# Side-chain swaps in a nanobody against a DUF2203 protein

The target is a DUF2203 domain-containing protein from Nitrospinota: MVANKKFFTVTEANSLIPRLLIDIPKIQKLSERLETDFPDVAQARRNAHLNGGSMHGAEYLRVAKVFQSMIKDLEEKGCILKGIEHGLVDFLGLIEGREVYLCWKLPEQKIEFWHDINGGFAGRRKIQPGDIQEPEPE

The starting binder is a nanobody (VHH): QVQLVESGGGLVQPGRSLRLSCAASGYIIIRIYAAWYRQAPGKQRELVASITFFGSTNYADSVKGRFTISRDNGKNTVYLQMNSLKPEDTAVYYCNVGDRSYWGQGTQVTVSS

In silico complex, binder last:
Amino acid sequence: MVANKKFFTVTEANSLIPRLLIDIPKIQKLSERLETDFPDVAQARRNAHLNGGSMHGAEYLRVAKVFQSMIKDLEEKGCILKGIEHGLVDFLGLIEGREVYLCWKLPEQKIEFWHDINGGFAGRRKIQPGDIQEPEPE
Amino acid sequence: QVQLVESGGGLVQPGRSLRLSCAASGYIIIRIYAAWYRQAPGKQRELVASITFFGSTNYADSVKGRFTISRDNGKNTVYLQMNSLKPEDTAVYYCNVGDRSYWGQGTQVTVSS
Repeated sequence: MVANKKFFTVTEANSLIPRLLIDIPKIQKLSERLETDFPDVAQARRNAHLNGGSMHGAEYLRVAKVFQSMIKDLEEKGCILKGIEHGLVDFLGLIEGREVYLCWKLPEQKIEFWHDINGGFAGRRKIQPGDIQEPEPE
Repeated sequence: QVQLVESGGGLVQPGRSLRLSCAASGYIIIRIYAAWYRQAPGKQRELVASITFFGSTNYADSVKGRFTISRDNGKNTVYLQMNSLKPEDTAVYYCNVGDRSYWGQGTQVTVSS
């Protein structure tokens, strides 16, 4: 276990939700742009030996760089973006001493669900009142 | 639209190695979170390994130290290097990226004398 990352309480993860409500839709729009606005780049990547560079290649790289920068920012804050289409973000946390993912999905206003680390895309479970951990006093 | 093609499976003797590949076409950004799952006959599908965009990995205890997940941005491909294979690793291996519920046909790995 090299979990050198931050473990979130529900309260700590909730403090990031207002930013996610802003940033995840922007990431979704960039993702859609990369998918739809550069069809010759996507085709060229499938058959790289057949197609050289294009004028769209430079623009693709610039948009991709902004997209990657936003993902990097999320990961540095401890957010694990699991899915762009549905706006699915996990946070590493603890319930009864067990490592779990606290689970958020756009446009939920707060963390209400969790799932096992190894469960991945298994159904998430609702957080019970006894599961909530208070942050340490400042 | 994302299309996933798993490859690299086969029949091998215990102790040998295989490298599985998962090629994602059309959408490089869908590979922001990638995972390998496996399903043996009569068993539930289980997570084997996962990797985030910037390289955080997670492994099932049964494969830790033997398997390595990695990615190649230039080839839009995620790999699973499987060393020291055991009969209990026999399964169909599937890759999954993002929050999609689609699974490819998988690639069979059989470890037998």

Residues are numbered sequentially along each chain, not by an antibody scheme. The site spans helices and strands of the target. The binder's CDR1 loop lies against the target's Leu34, Glu35 and Lys82 and a hydrophobic patch formed by Phe67, Leu81 and Ile84. CDR2 meets the target helix bearing Gln68, Ile71, Lys72 and Glu75, while CDR3 pairs with the target strand at Lys82.

All structures here are models, and each swap's effect on binding is computed rather than measured. Each mutant is made from, and compared with, the best design so far, called the parent.

## Phenylalanine 53 to leucine and phenylalanine 54 to aspartate

This double swap in CDR2 is predicted to weaken binding greatly. In the parent, Phe53 rests on the target's Gln68, Phe54 covers its Ile71, Lys72 and Glu75, and both backbones hydrogen-bond to that glutamate. The mutant cannot be placed reliably. Lost aromatic surface and a carboxylate near the target's Glu75 are both plausible causes.

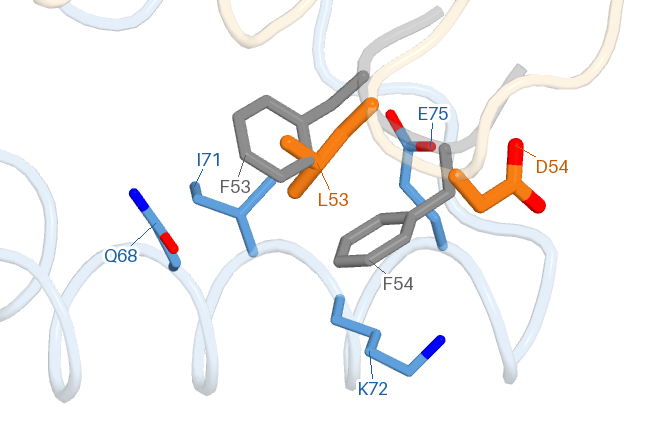
Phe53 to leucine and Phe54 to aspartate, with old side chains gray, new ones orange, and the target's Gln68, Ile71, Lys72 and Glu75 blue. In every panel, a dashed line is a polar contact in that particular model; the text goes by what most predictions agree on, which may be fewer bonds.

## Tyrosine 27 to valine and phenylalanine 54 to tyrosine

The mutant ranks lower, so the starting design remains the parent. Its Tyr27, in CDR1, leans on the target's Glu35, and its Phe54 lies along the helix. The mutant's position is too uncertain to give new contacts, and neither swap can be blamed alone.

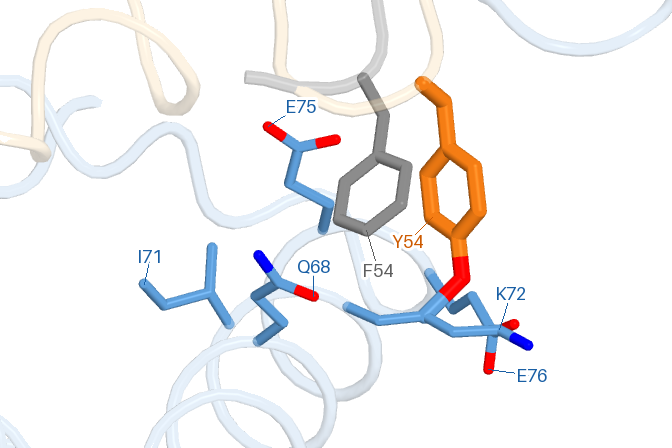
Phe54 to tyrosine beside the target's Gln68, Ile71, Lys72, Glu75 and Glu76.

## Phenylalanine 53 to tyrosine

The modelled interface improves, and this mutant becomes the parent. Tyr53 keeps the packing on the target's Gln68 and the backbone bond to its Glu75, adding a hydrogen bond to Gln68 and contact with Ile71. The binder also shifts, bringing its Ile30 onto the target's Leu34. Tyrosine probably suits this partly polar spot by offering both a ring and a hydroxyl.

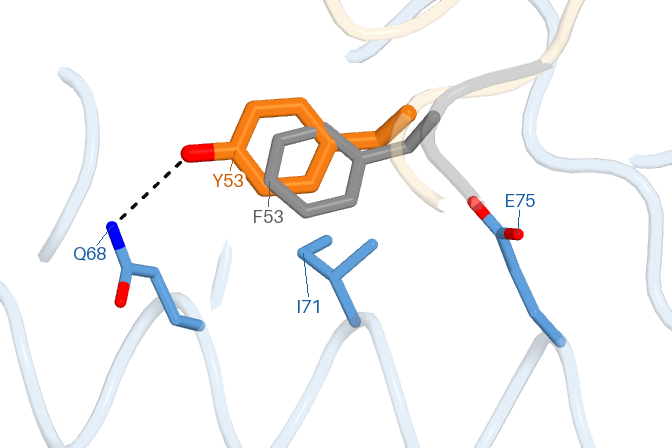
Phe53 to tyrosine with the target's Gln68, Ile71 and Glu75.

## Tyrosine 33 to threonine and aspartate 99 to asparagine

Predicted binding is much weaker. The parent's Tyr33, in CDR1, lies over the target's Ile80 and Lys82. The binder's Asp99, in CDR3, bonds backbone to backbone with that lysine and touches the target's Gly83 and Leu88. No dependable arrangement emerges for the mutant, perhaps because two footholds on the strands change at once.

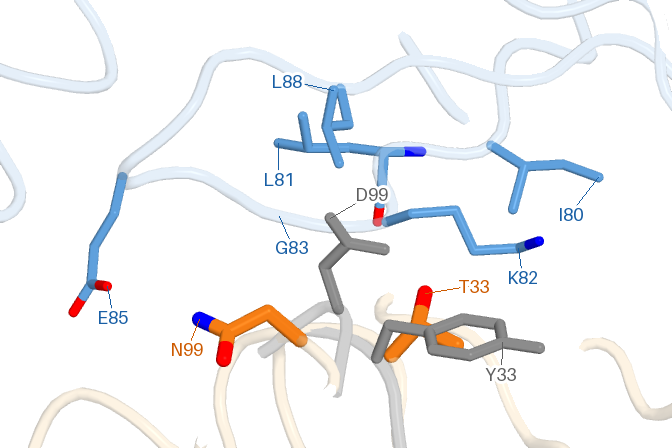
Tyr33 to threonine and Asp99 to asparagine, laid onto the parent's pose, near the target's Ile80, Lys82, Gly83 and Leu88.

## Aspartate 99 to serine

This swap is predicted to weaken binding. Ser99 only grazes the target's Lys82, losing the backbone bond and the contacts with its Gly83 and Leu88. Serine may be too short to steady CDR3 against the strand.

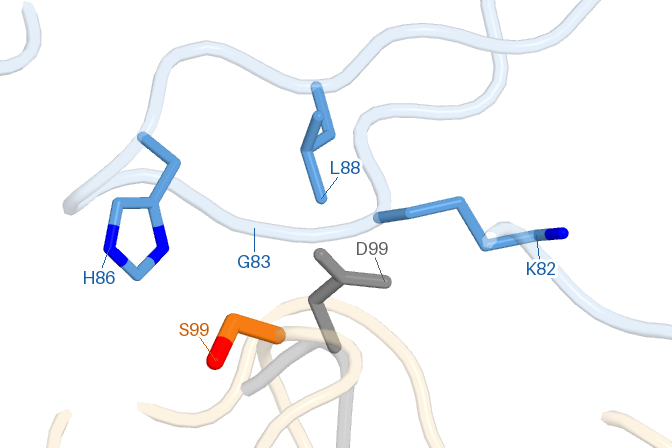
Asp99 to serine with the target's Lys82, Gly83, His86 and Leu88.

## Tyrosine 33 to methionine

The modelled interface deteriorates sharply. Met33 still reaches the target's Ile80 and Lys82, but the binder moves. Its Ile30 leaves the target's Leu34 and Phe67, while its Arg31 settles on that phenylalanine. The rigid tyrosine ring may position CDR1 in a way that flexible methionine cannot.

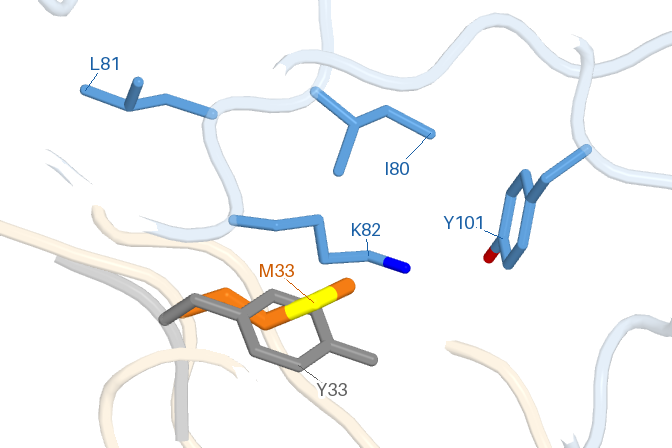
Tyr33 to methionine among the target's Ile80, Leu81, Lys82 and Tyr101.

## Isoleucine 32 to arginine and tyrosine 33 to leucine

This CDR1 mutant ranks far lower. The parent's Ile32 nestles among the target's Phe67, Ile71, Leu81 and Ile84, whereas the mutant has no well-defined placement. A charge aimed at this nonpolar patch is probably costly, though losing the binder's Tyr33 ring might be enough by itself.

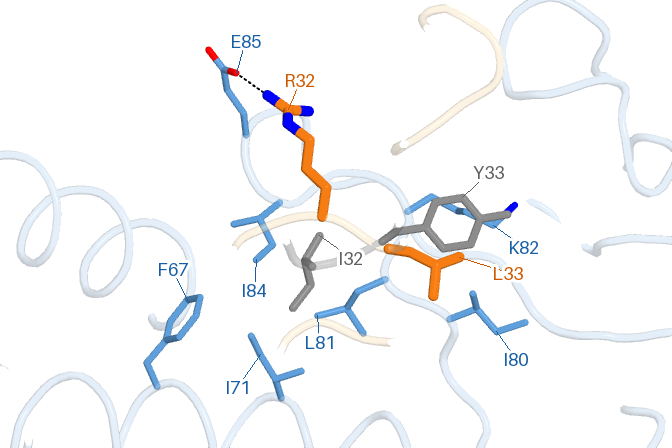
Ile32 to arginine and Tyr33 to leucine by the target's Phe67, Ile71, Ile80, Leu81, Lys82 and Ile84.

## Isoleucine 32 to tryptophan and arginine 100 to serine

Together these swaps leave predicted binding far weaker, and the model cannot say where the mutant sits. Tryptophan may be too bulky for the patch that holds the binder's Ile32. The CDR3 swap also removes Arg100, which hydrogen-bonds to the backbone of the target's Gly119, so the cause is unresolved.

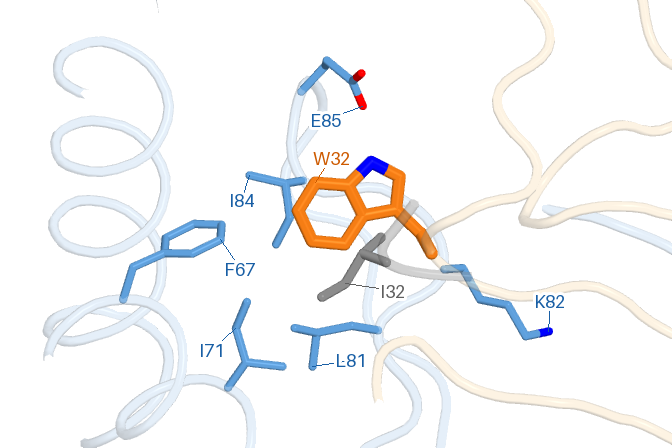
Ile32 to tryptophan with the target's Phe67, Ile71, Leu81 and Ile84.

## Glycine 98 to asparagine

This CDR3 swap is predicted to strengthen binding and joins Tyr53 in the parent. Old and new residues alike only brush the target's Lys82 and Gly83, so the contacts do not explain the gain.

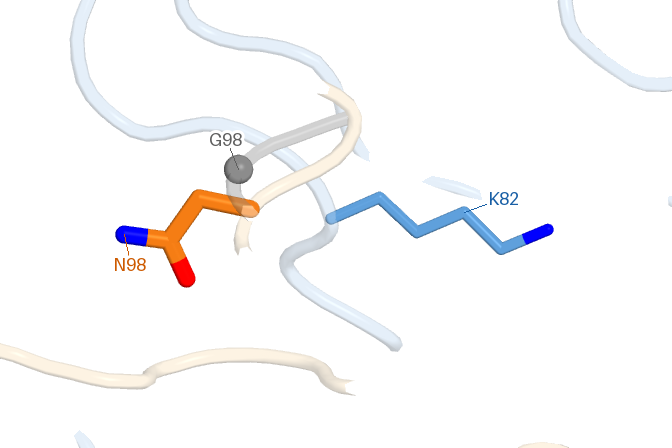
Gly98 to asparagine near the target's Lys82.

## Tyrosine 53 to phenylalanine

The reversal ranks lower, and tyrosine stays. Phe53 retains the packing on the target's Gln68 and Ile71 and the backbone bond to its Glu75, but loses the hydrogen bond to Gln68. The binder's framework Leu47 also trades packing for a backbone bond with the target's Asn118. Comparisons in both directions now suggest that the hydroxyl matters.

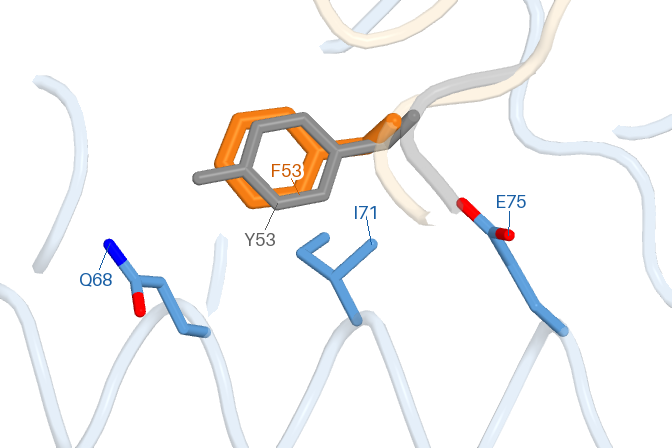
Tyr53 to phenylalanine beside the target's Gln68, Ile71 and Glu75.

## Serine 56 to aspartate and asparagine 98 to proline

The modelled interface deteriorates. In CDR2, Ser56 scarcely meets the target's Glu75, whereas Asp56 puts a like charge near it. The binder shifts, with Pro98 now resting on the target's Lys82 and Asp99 gaining contacts with the target's Gly83 and Ile84 backbone. However, the binder's Ile30 and Ile32 lose hydrophobic contacts, and its Arg31 approaches the target's Arg45. Repulsion and lost packing may outweigh the gains, but the two swaps cannot be separated.

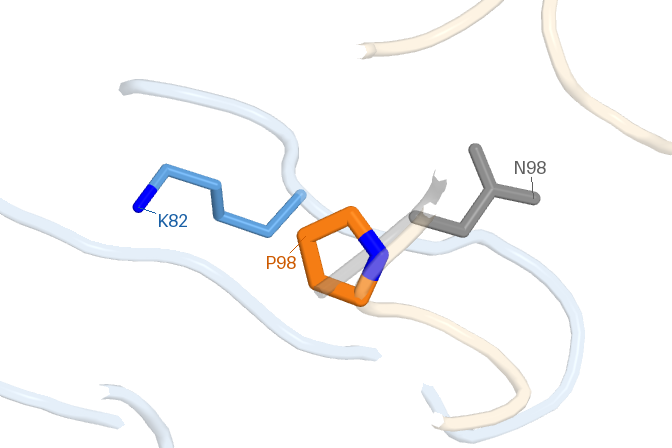
Asn98 to proline near the target's Lys82, with the parent laid onto the mutant's pose.

## Isoleucine 32 to leucine

Predicted binding is weaker with leucine. Both isomers touch the target's Ile71, Leu81 and Ile84, so the partners alone offer no explanation. Isoleucine's branching may fit the patch more closely.

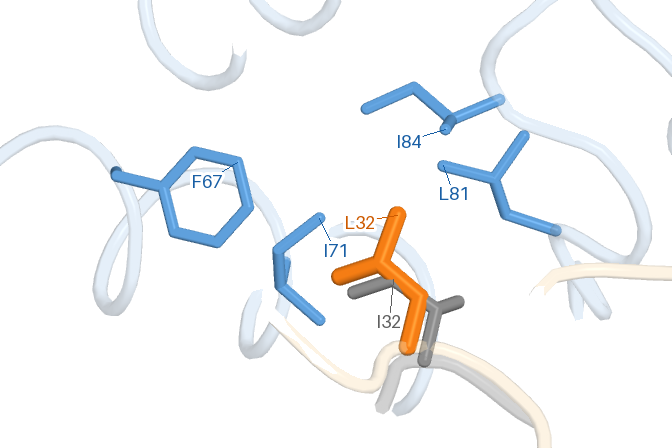
Ile32 to leucine among the target's Phe67, Ile71, Leu81 and Ile84.

## Tyrosine 53 to aspartate

The mutant ranks much lower and finds no reliable seat on the target. Aspartate lacks the ring that covers the target's Gln68 and Ile71, and its charge is probably unwelcome near Glu75 on the same helix.

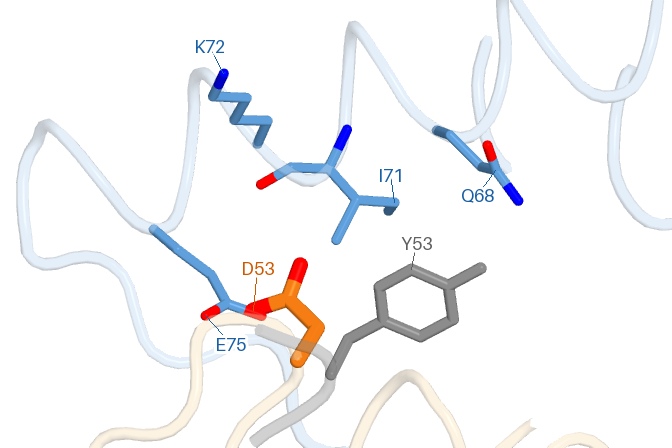
Tyr53 to aspartate, laid onto the parent's pose, with the target's Gln68, Ile71, Lys72 and Glu75.

## Glycine 55 to aspartate

This CDR2 swap is predicted to weaken binding. Gly55 skims the target's Glu75, but Asp55 makes no lasting contact, and the binder's Phe54 loses its backbone bond to that glutamate. Charge repulsion or the loss of glycine's backbone freedom could disturb the loop.

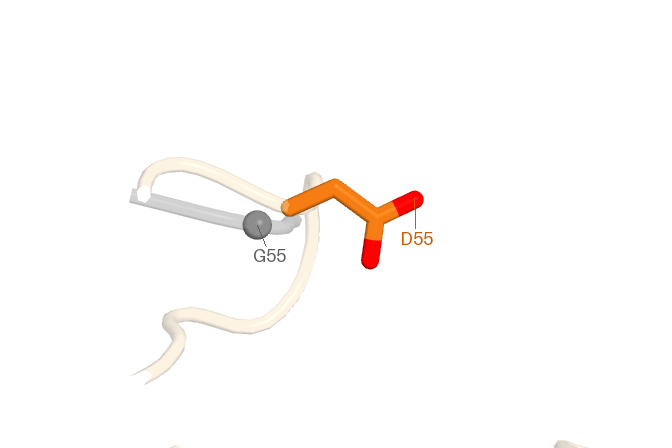
Gly55 to aspartate, with no target residue close enough to be drawn.

## Arginine 31 to isoleucine and aspartate 99 to glutamine

Predicted binding is stronger, and both swaps are kept. Position 31, in CDR1, has no persistent target contact before or after. Gln99 preserves aspartate's packing on the target's Lys82 and adds a hydrogen bond to the backbone of the target's Phe121. The binder's Ile32 also gains contact with that lysine. Glutamine's longer reach is a plausible cause, but the swap at 31 may contribute too.

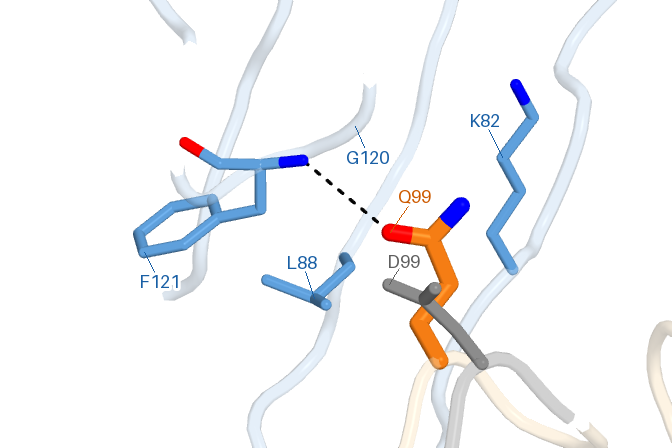
Asp99 to glutamine with the target's Lys82, Leu88, Gly120 and Phe121.

## The resulting design

The best design carries Ile31, Tyr53, Asn98 and Gln99, ranks far higher than the start, and has a confidently modelled interface.

Its sequence is: QVQLVESGGGLVQPGRSLRLSCAASGYIIIIIYAAWYRQAPGKQRELVASITYFGSTNYADSVKGRFTISRDNGKNTVYLQMNSLKPEDTAVYYCNVNQRSYWGQGTQVTVSS

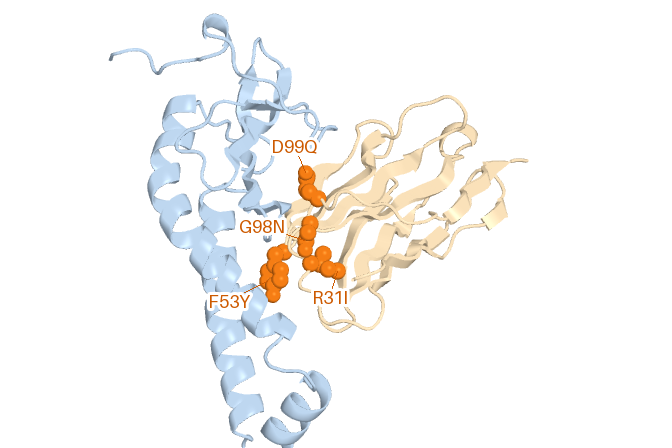
The whole final complex, with the target pale blue, the binder pale orange, and side chains that differ from the start as orange spheres.

## What this target wants from a binder

In CDR1, the predictions favor closely fitted hydrophobic side chains. Ile30 lies on the target's Leu34 and Phe67, isoleucine at 32 outranks even leucine, and tyrosine at 33 covers the target's Ile80 and Lys82. In CDR2, they favor Tyr53, whose ring and hydroxyl suit the target's Gln68, with Phe54 along the helix and Thr52 and the loop backbone bonded to the target's Glu75. In CDR3, they favor asparagine at 98 and glutamine at 99, the latter tested only alongside Ile31.

The predictions disfavor aspartate at binder positions 53 to 56, near the target's Glu75, although 54 and 56 receive it only in double swaps. Every mutant that replaces the binder's Ile32 or removes its ring at 33 or 53 also ranks lower, as does the one with a short serine at 99.